Designing a nanobody against TusA

Our target is TusA, a tRNA 2-thiouridine synthesizing protein from Alphaproteobacteria, with this sequence: MADSDTLLDLRGLKCPLPALKTRKALSRVAAGTVIRVECTDPMAAIDIPHLIGDTGDHIEEQSREGDLLVFRIRKA

Our binder is a nanobody of 119 residues, which starts out as: QVQLVETGGGLVQPGGSLRLSCAASGFTSSYWMSGWARQVPGKGLEWVSRIYSSGGTYYQDSVKGRFTISRDNAKSTVYLQMNSLKPEDTAVYYCAKFYMPDDDAYELWGQGTQVTVSS

This is the structural model for those sequences.
Amino acid sequence: MADSDTLLDLRGLKCPLPALKTRKALSRVAAGTVIRVECTDPMAAIDIPHLIGDTGDHIEEQSREGDLLVFRIRKA
Amino acid sequence: QVQLVETGGGLVQPGGSLRLSCAASGFTSSYWMSGWARQVPGKGLEWVSRIYSSGGTYYQDSVKGRFTISRDNAKSTVYLQMNSLKPEDTAVYYCAKFYMPDDDAYELWGQGTQVTVSS
Repeated sequence: MADSDTLLDLRGLKCPLPALKTRKALSRVAAGTVIRVECTDPMAAIDIPHLIGDTGDHIEEQSREGDLLVFRIRKA
Repeated sequence: QVQLVETGGGLVQPGGSLRLSCAASGFTSSYWMSGWARQVPGKGLEWVSRIYSSGGTYYQDSVKGRFTISRDNAKSTVYLQMNSLKPEDTAVYYCAKFYMPDDDAYELWGQGTQVTVSS
């Protein structure tokens, strides 16, 4: 995990909250910052990529382990 | 004040079709996402379909191939074409729209329209 990653723990939240809170977190950080998003609603795997396509930020990693979804998103 | 107005619900026999419409009055901003959720009797609220600003779509597995979401941005209207309806599709269908003009997000929900599929 890079030292610059900011953890955003969104476990237990249901759509569209994971995407909305991710957008808000990205609006508060400087360019180049990586936010690590952890969530458990499978809809986040659809919502977050569509959100990031609109914002112009970059999903650098996306993974799933059981019910846990993890995104590493770099602020552009 | 922006309001969402759903139309197109009703009673239909199994195998029939309905087309739901959802229009936003008085506000035509770009929405990040519009969609349809339903309240099935005896179950909680569940997402049925979504359309994102990118044009991408989502359908829950039980409706794939039978329902089609579409939109007309000039009319700020989203549609749900429901074909091959089954009794388990009986529910109140709610339209929702989400937009993010700044670093905050706003949600709009309609009052719902009843869809009843019964022989």

The site we will look at is mostly helical. On the target, one stretch carries L20 and the basic R23, K24 and R28, and another carries M43, I46, D47, H50 and L51, while loops contribute C15, P16 and D54. Numbers run sequentially along each chain and follow no antibody scheme.

All the structures and binding effects here are computed predictions, not experimental findings. Each candidate is made from the best design so far, the current lead, and compared with it. At first that is the starting nanobody, which cannot be placed on the target with confidence.

We begin with Y52->K in the binder's CDR2 loop and D103->P in CDR3. Neither original residue has contacts we can trust. Relative to the current lead, the pair is predicted to bind worse. Its placement is also uncertain, and we cannot separate the two changes.

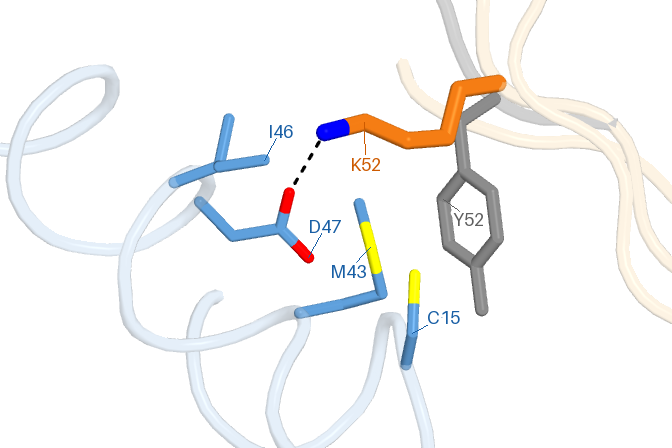
Y52->K near target C15, M43, I46 and D47, with the old binder laid onto the new pose, the old side chain gray, the new one orange and target residues blue. These views use one predicted model apiece and draw its polar contacts as dashes; only those that persist from model to model count as bonds in the text.

Next, Y58->R trades a CDR2 aromatic ring, its partners unknown, for a positive charge. The binder with this change is predicted to underperform the current lead. There is no dependable structure to tell us why.

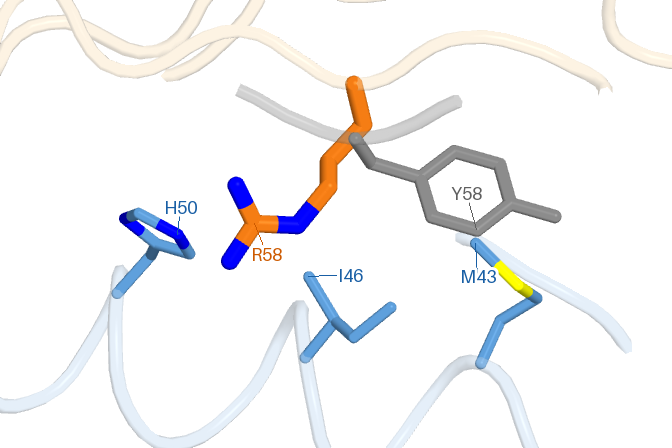
Y58->R beside target M43, I46 and H50.

Y52->W puts a larger ring in CDR2, where the tyrosine's contacts are still undefined. The variant brings no real gain or loss in predicted binding. Its pose remains unsettled, and the tyrosine stays.

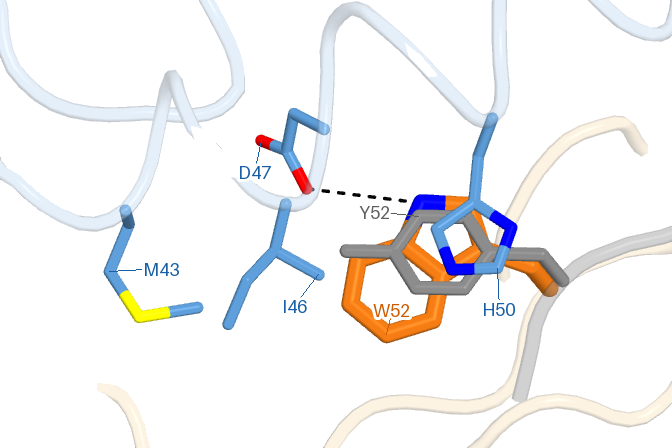
Y52->W with target M43, I46, D47 and H50.

In CDR3, P101->L replaces a rigid proline that has no established partner. Modelled affinity, with the current lead as reference, is roughly maintained. We still have no reliable pose, and the change is set aside.

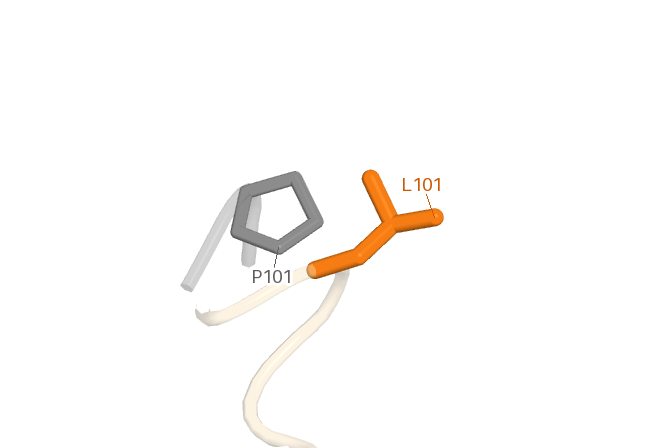
P101->L, with no target residue near enough to draw.

Next door, M100->I swaps a flexible methionine, likewise unplaced, for a branched side chain. This is expected to leave affinity about where it is. No clear interface emerges, so we stay with the starting design.

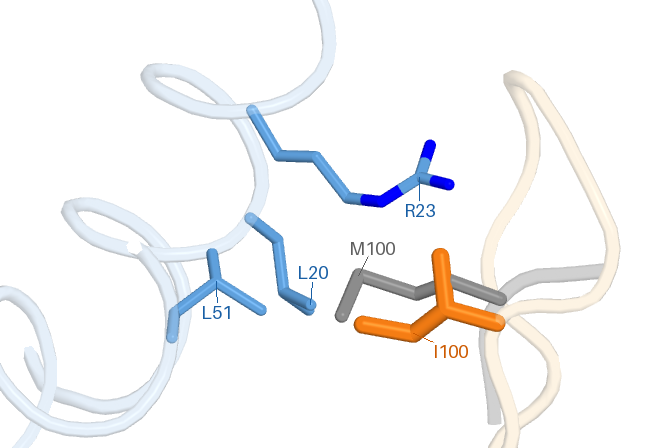
M100->I near target L20, R23 and L51.

Now F98->W and A105->L enlarge two CDR3 side chains whose contacts are unknown. Judged against the current lead, they confer improved predicted binding, and both are carried forward. The nanobody now has a confident pose, with its W98 against target P16 and L20 and its L105 also on L20. Covering this hydrophobic patch plausibly anchors the loop, though neither change can claim the credit alone.

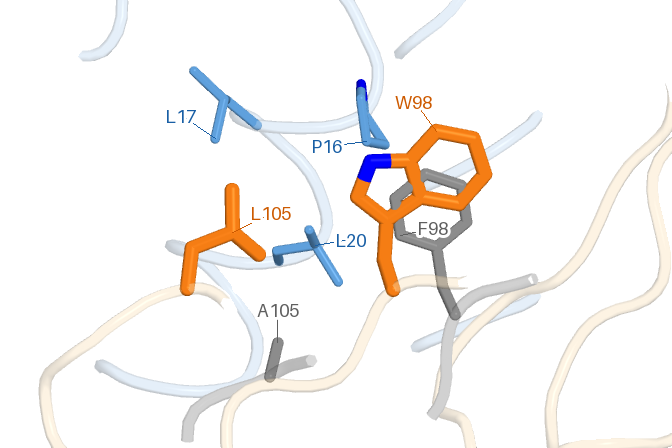
F98->W and A105->L with target P16, L17 and L20.

The next candidate combines Y52->L and L105->I. In the current lead, Y52 hydrogen-bonds to target D47 and lies against D47 and H50, while L105 touches target L20. Relative to that lead, the pair is predicted to bind far worse. The pose becomes uncertain again. Losing the tyrosine's ring and hydrogen bond is a likely cause, but the isoleucine may contribute.

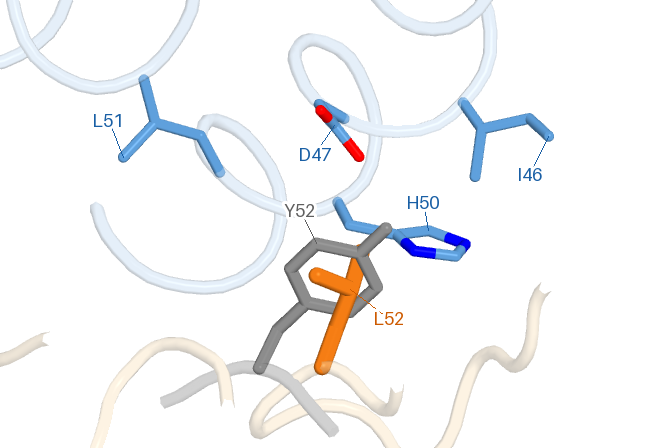
Y52->L among target I46, D47, H50 and L51.

M100->F puts a ring where methionine rests on target L20 and K24. In the prediction, this binder underperforms the current lead. It can no longer be placed reliably, perhaps because a rigid ring fits poorly where methionine can bend.

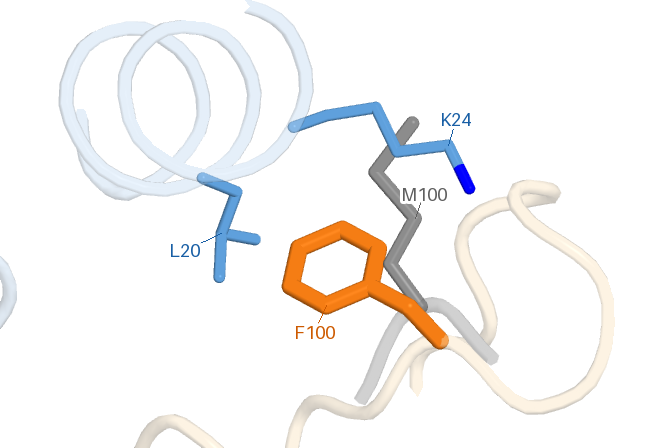
M100->F laid onto the earlier design's pose, beside target L20 and K24.

Now take W98->Y together with M100->F. The tryptophan covers target P16 and L20, and the methionine target L20 and K24. This variant is one to drop, with weaker predicted binding. Y98 keeps only target P16, and F100 moves to target R23 and L51. The pose shifts, and binder S53 and S54 lose their hydrogen bonds to target R23 and the H50 backbone. Changes in CDR3 thus seem able to disturb CDR2.

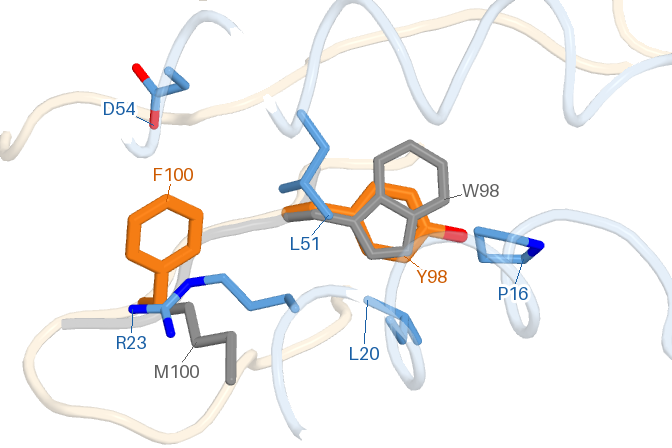
W98->Y and M100->F near target P16, L20, R23 and L51, with the old binder laid onto the new pose.

What about W98->Y alone, replacing that same ring over target P16 and L20? Computed affinity decreases from that of the current lead. Tyrosine again touches P16 but misses L20. As the pose shifts, binder M33 leaves target P16 and binder S53 loses its bond to target R23. Tryptophan's larger ring system probably suits the patch because it spans both P16 and L20.

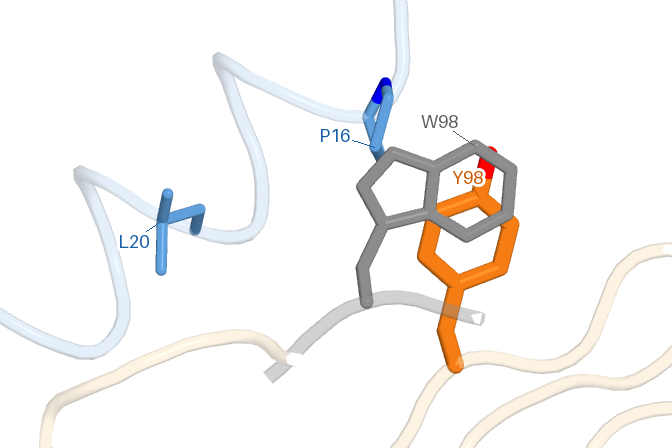
W98->Y beside target P16 and L20.

S54->K and D103->I alter two polar positions. Binder S54 hydrogen-bonds to the backbone of target H50 and touches target D54, while binder D103 forms a salt bridge with target R28. The pair is expected to lower affinity. In a shifted pose, K54 bonds to the backbone of target G53, and the backbone of I103 bonds to target R23. These presumably fail to repay the lost interactions, though we cannot apportion the cost.

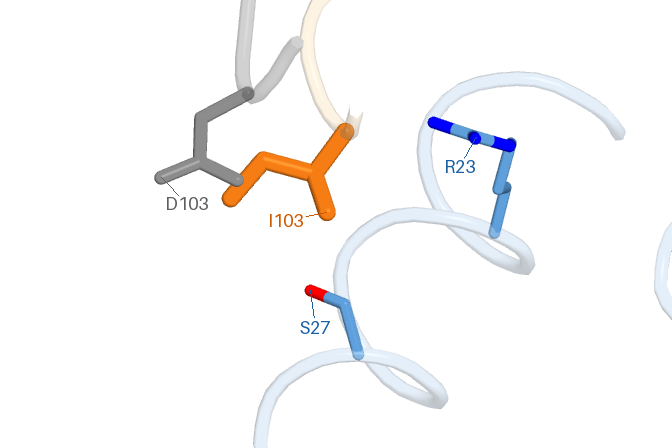
D103->I near target R23 and S27, with the old binder laid onto the new pose.

In CDR1, W32->D replaces a large ring lying on target L20 and R23 with a small acid. Judged against the current lead, it confers essentially no change in predicted binding and is not adopted. D32 still touches target L20. Binder M100 gains target K21, while binder S53 loses a hydrogen bond to target D54. The basic surroundings may favor an acid enough to offset the lost packing.

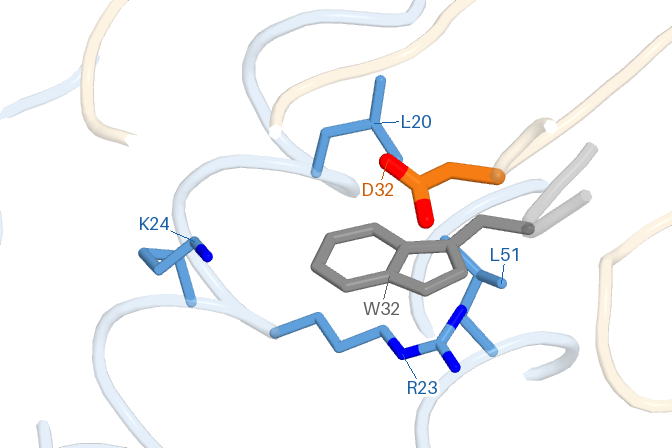
W32->D with target L20, R23, K24 and L51.

R50->L exchanges a CDR2 arginine, salt-bridged to target D47, for a shorter, nonpolar side chain. Relative to the current lead, it is predicted to bind far better, and it becomes our new lead. The leucine only grazes target C15, M43 and D47, so new packing hardly explains the gain. Possibly, holding a bulky, charged arginine away from water costs more than its salt bridge returns.

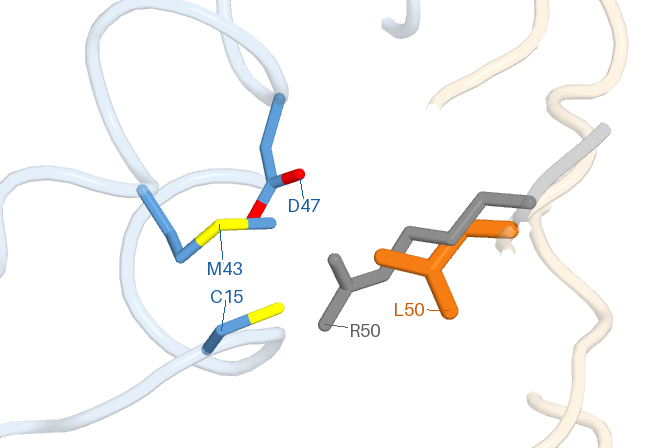
R50->L near target C15, M43 and D47.

Next come W32->Y and M100->F. In this lead, W32 lies on target L20 and R23, and M100 on target K24. The binder with both changes is modelled to underperform the current lead. Y32 retains only R23, while F100 touches L20 and K24. Every candidate with phenylalanine at 100 has fallen short, which makes it a suspect, but the tyrosine's effect is not isolated.

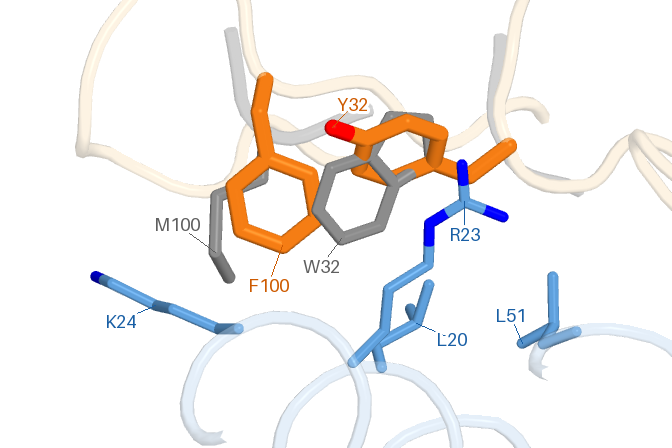
W32->Y and M100->F with target L20, R23, K24 and L51.

Y52->R puts a positive charge in place of the ring that bonds to target D47 and leans on H50. This variant is dropped, since its predicted binding is far worse. No trustworthy pose remains. A charge complementary to D47 is apparently no substitute for the tyrosine's shape.

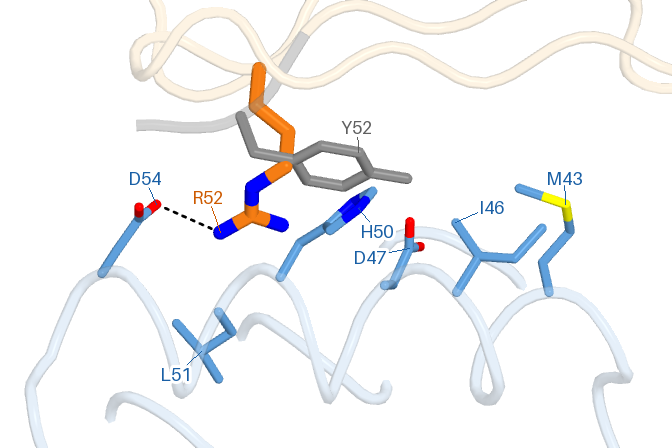
Y52->R with target residues including I46, D47, H50 and D54.

Y52->D and S54->G shrink both the tyrosine at target D47 and H50 and the serine that bonds to the H50 backbone and touches target D54. With the current lead as reference, predicted affinity falls sharply. Again the placement is uncertain. An aspartate could repel target D47, and glycine could loosen the loop, but we cannot tell their effects apart.

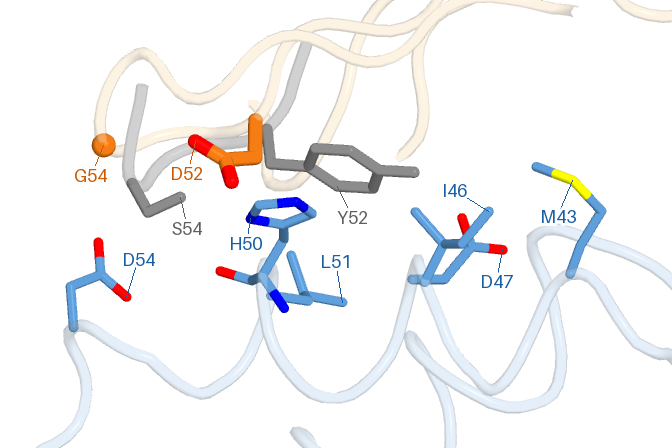
Y52->D and S54->G laid onto the earlier design's pose, near target D47, H50 and D54.

Back in CDR3, P101->S replaces a proline that makes no lasting contact with the target. The change is expected to raise affinity, and we carry it forward. Serine has no steady contact either, but binder L105 now reaches target K24. Perhaps the loop settles differently. Leucine here was neutral in the starting design, so simply removing proline may not be enough.

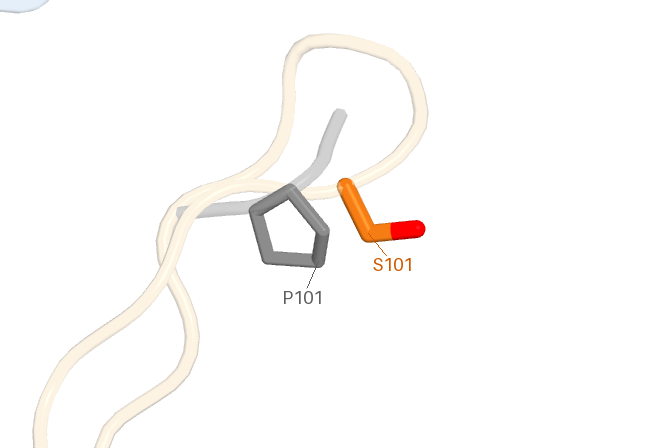
P101->S, with no target residue close enough to show.

Y52->F removes just the hydroxyl from the tyrosine that hydrogen-bonds to target D47 and rests against D47 and H50. Judged against the current lead, it confers greatly diminished binding in the prediction. The ring still touches both residues, but the hydrogen bond is gone. Binder M33 also loses target L20 and L51, and binder W32 trades target K24 for L51. The bond probably helps align the wider interface. Tryptophan, neutral here in the poorly defined starting complex, at least offers both a ring and a hydrogen-bond donor.

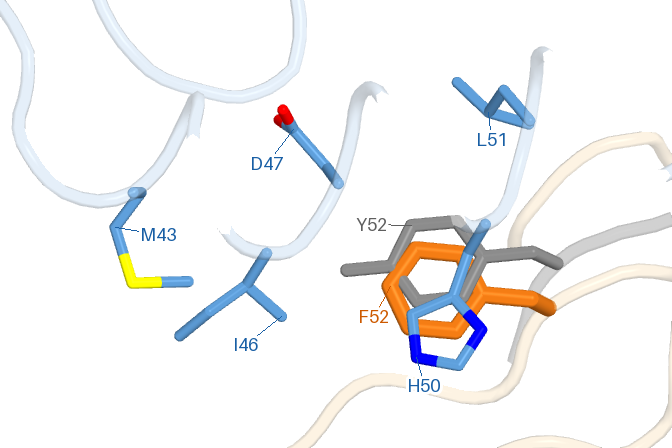
Y52->F among target M43, I46, D47, H50 and L51.

S54->I puts a branched hydrocarbon where serine hydrogen-bonds to the backbone of target H50 and, through its own backbone, to target D54. Relative to the current lead, it is predicted to bind worse. Isoleucine still touches D54 but makes neither bond, suggesting that this spot suits a small polar residue.

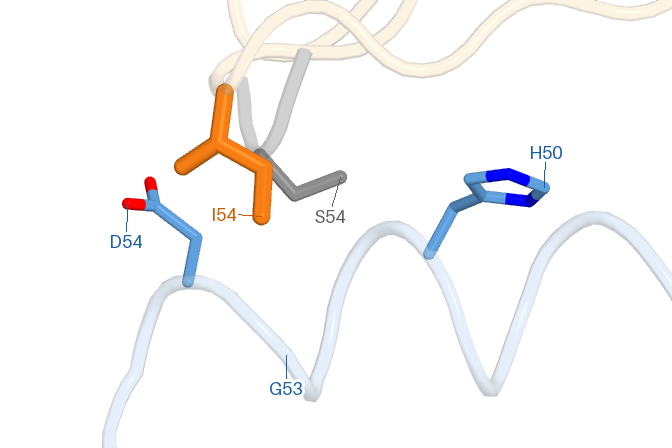
S54->I beside target H50, G53 and D54.

The best design overall carries R50->L, F98->W, P101->S and A105->L. It has a confidently modelled interface and is predicted to bind far better than the start. Its sequence is: QVQLVETGGGLVQPGGSLRLSCAASGFTSSYWMSGWARQVPGKGLEWVSLIYSSGGTYYQDSVKGRFTISRDNAKSTVYLQMNSLKPEDTAVYYCAKWYMSDDDLYELWGQGTQVTVSS

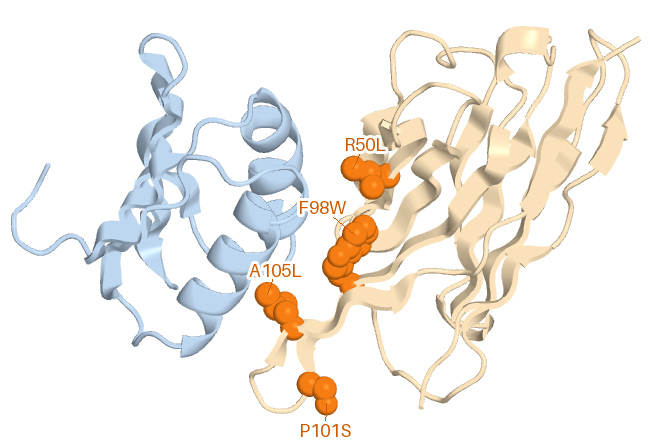
The whole final complex, with the target pale blue, the binder pale orange and side chains that differ from the start as orange spheres.

So what does TusA want from a binder? In CDR3, the predictions favor hydrophobic cover for target P16 and L20, with tryptophan at binder position 98 and leucine at 105. They prefer methionine to phenylalanine at 100, beside target K24, and serine to proline at 101. Binder D103 pairs with target R28, although its value is never tested alone.

In CDR2, they favor tyrosine at 52, with its hydroxyl bonded to target D47, leucine at 50, and a small polar serine at 54. Binder M33, W47, S53 and Y58 also meet the target, though we know less about their needs, and position 32 tolerates aspartate as well as tryptophan.

The predictions argue against arginine at binder position 50, despite its salt bridge, and against a smaller ring at 98, phenylalanine at 100 or a bulky residue at 54. Above all, they favor keeping both the ring and the hydroxyl of the binder's Y52.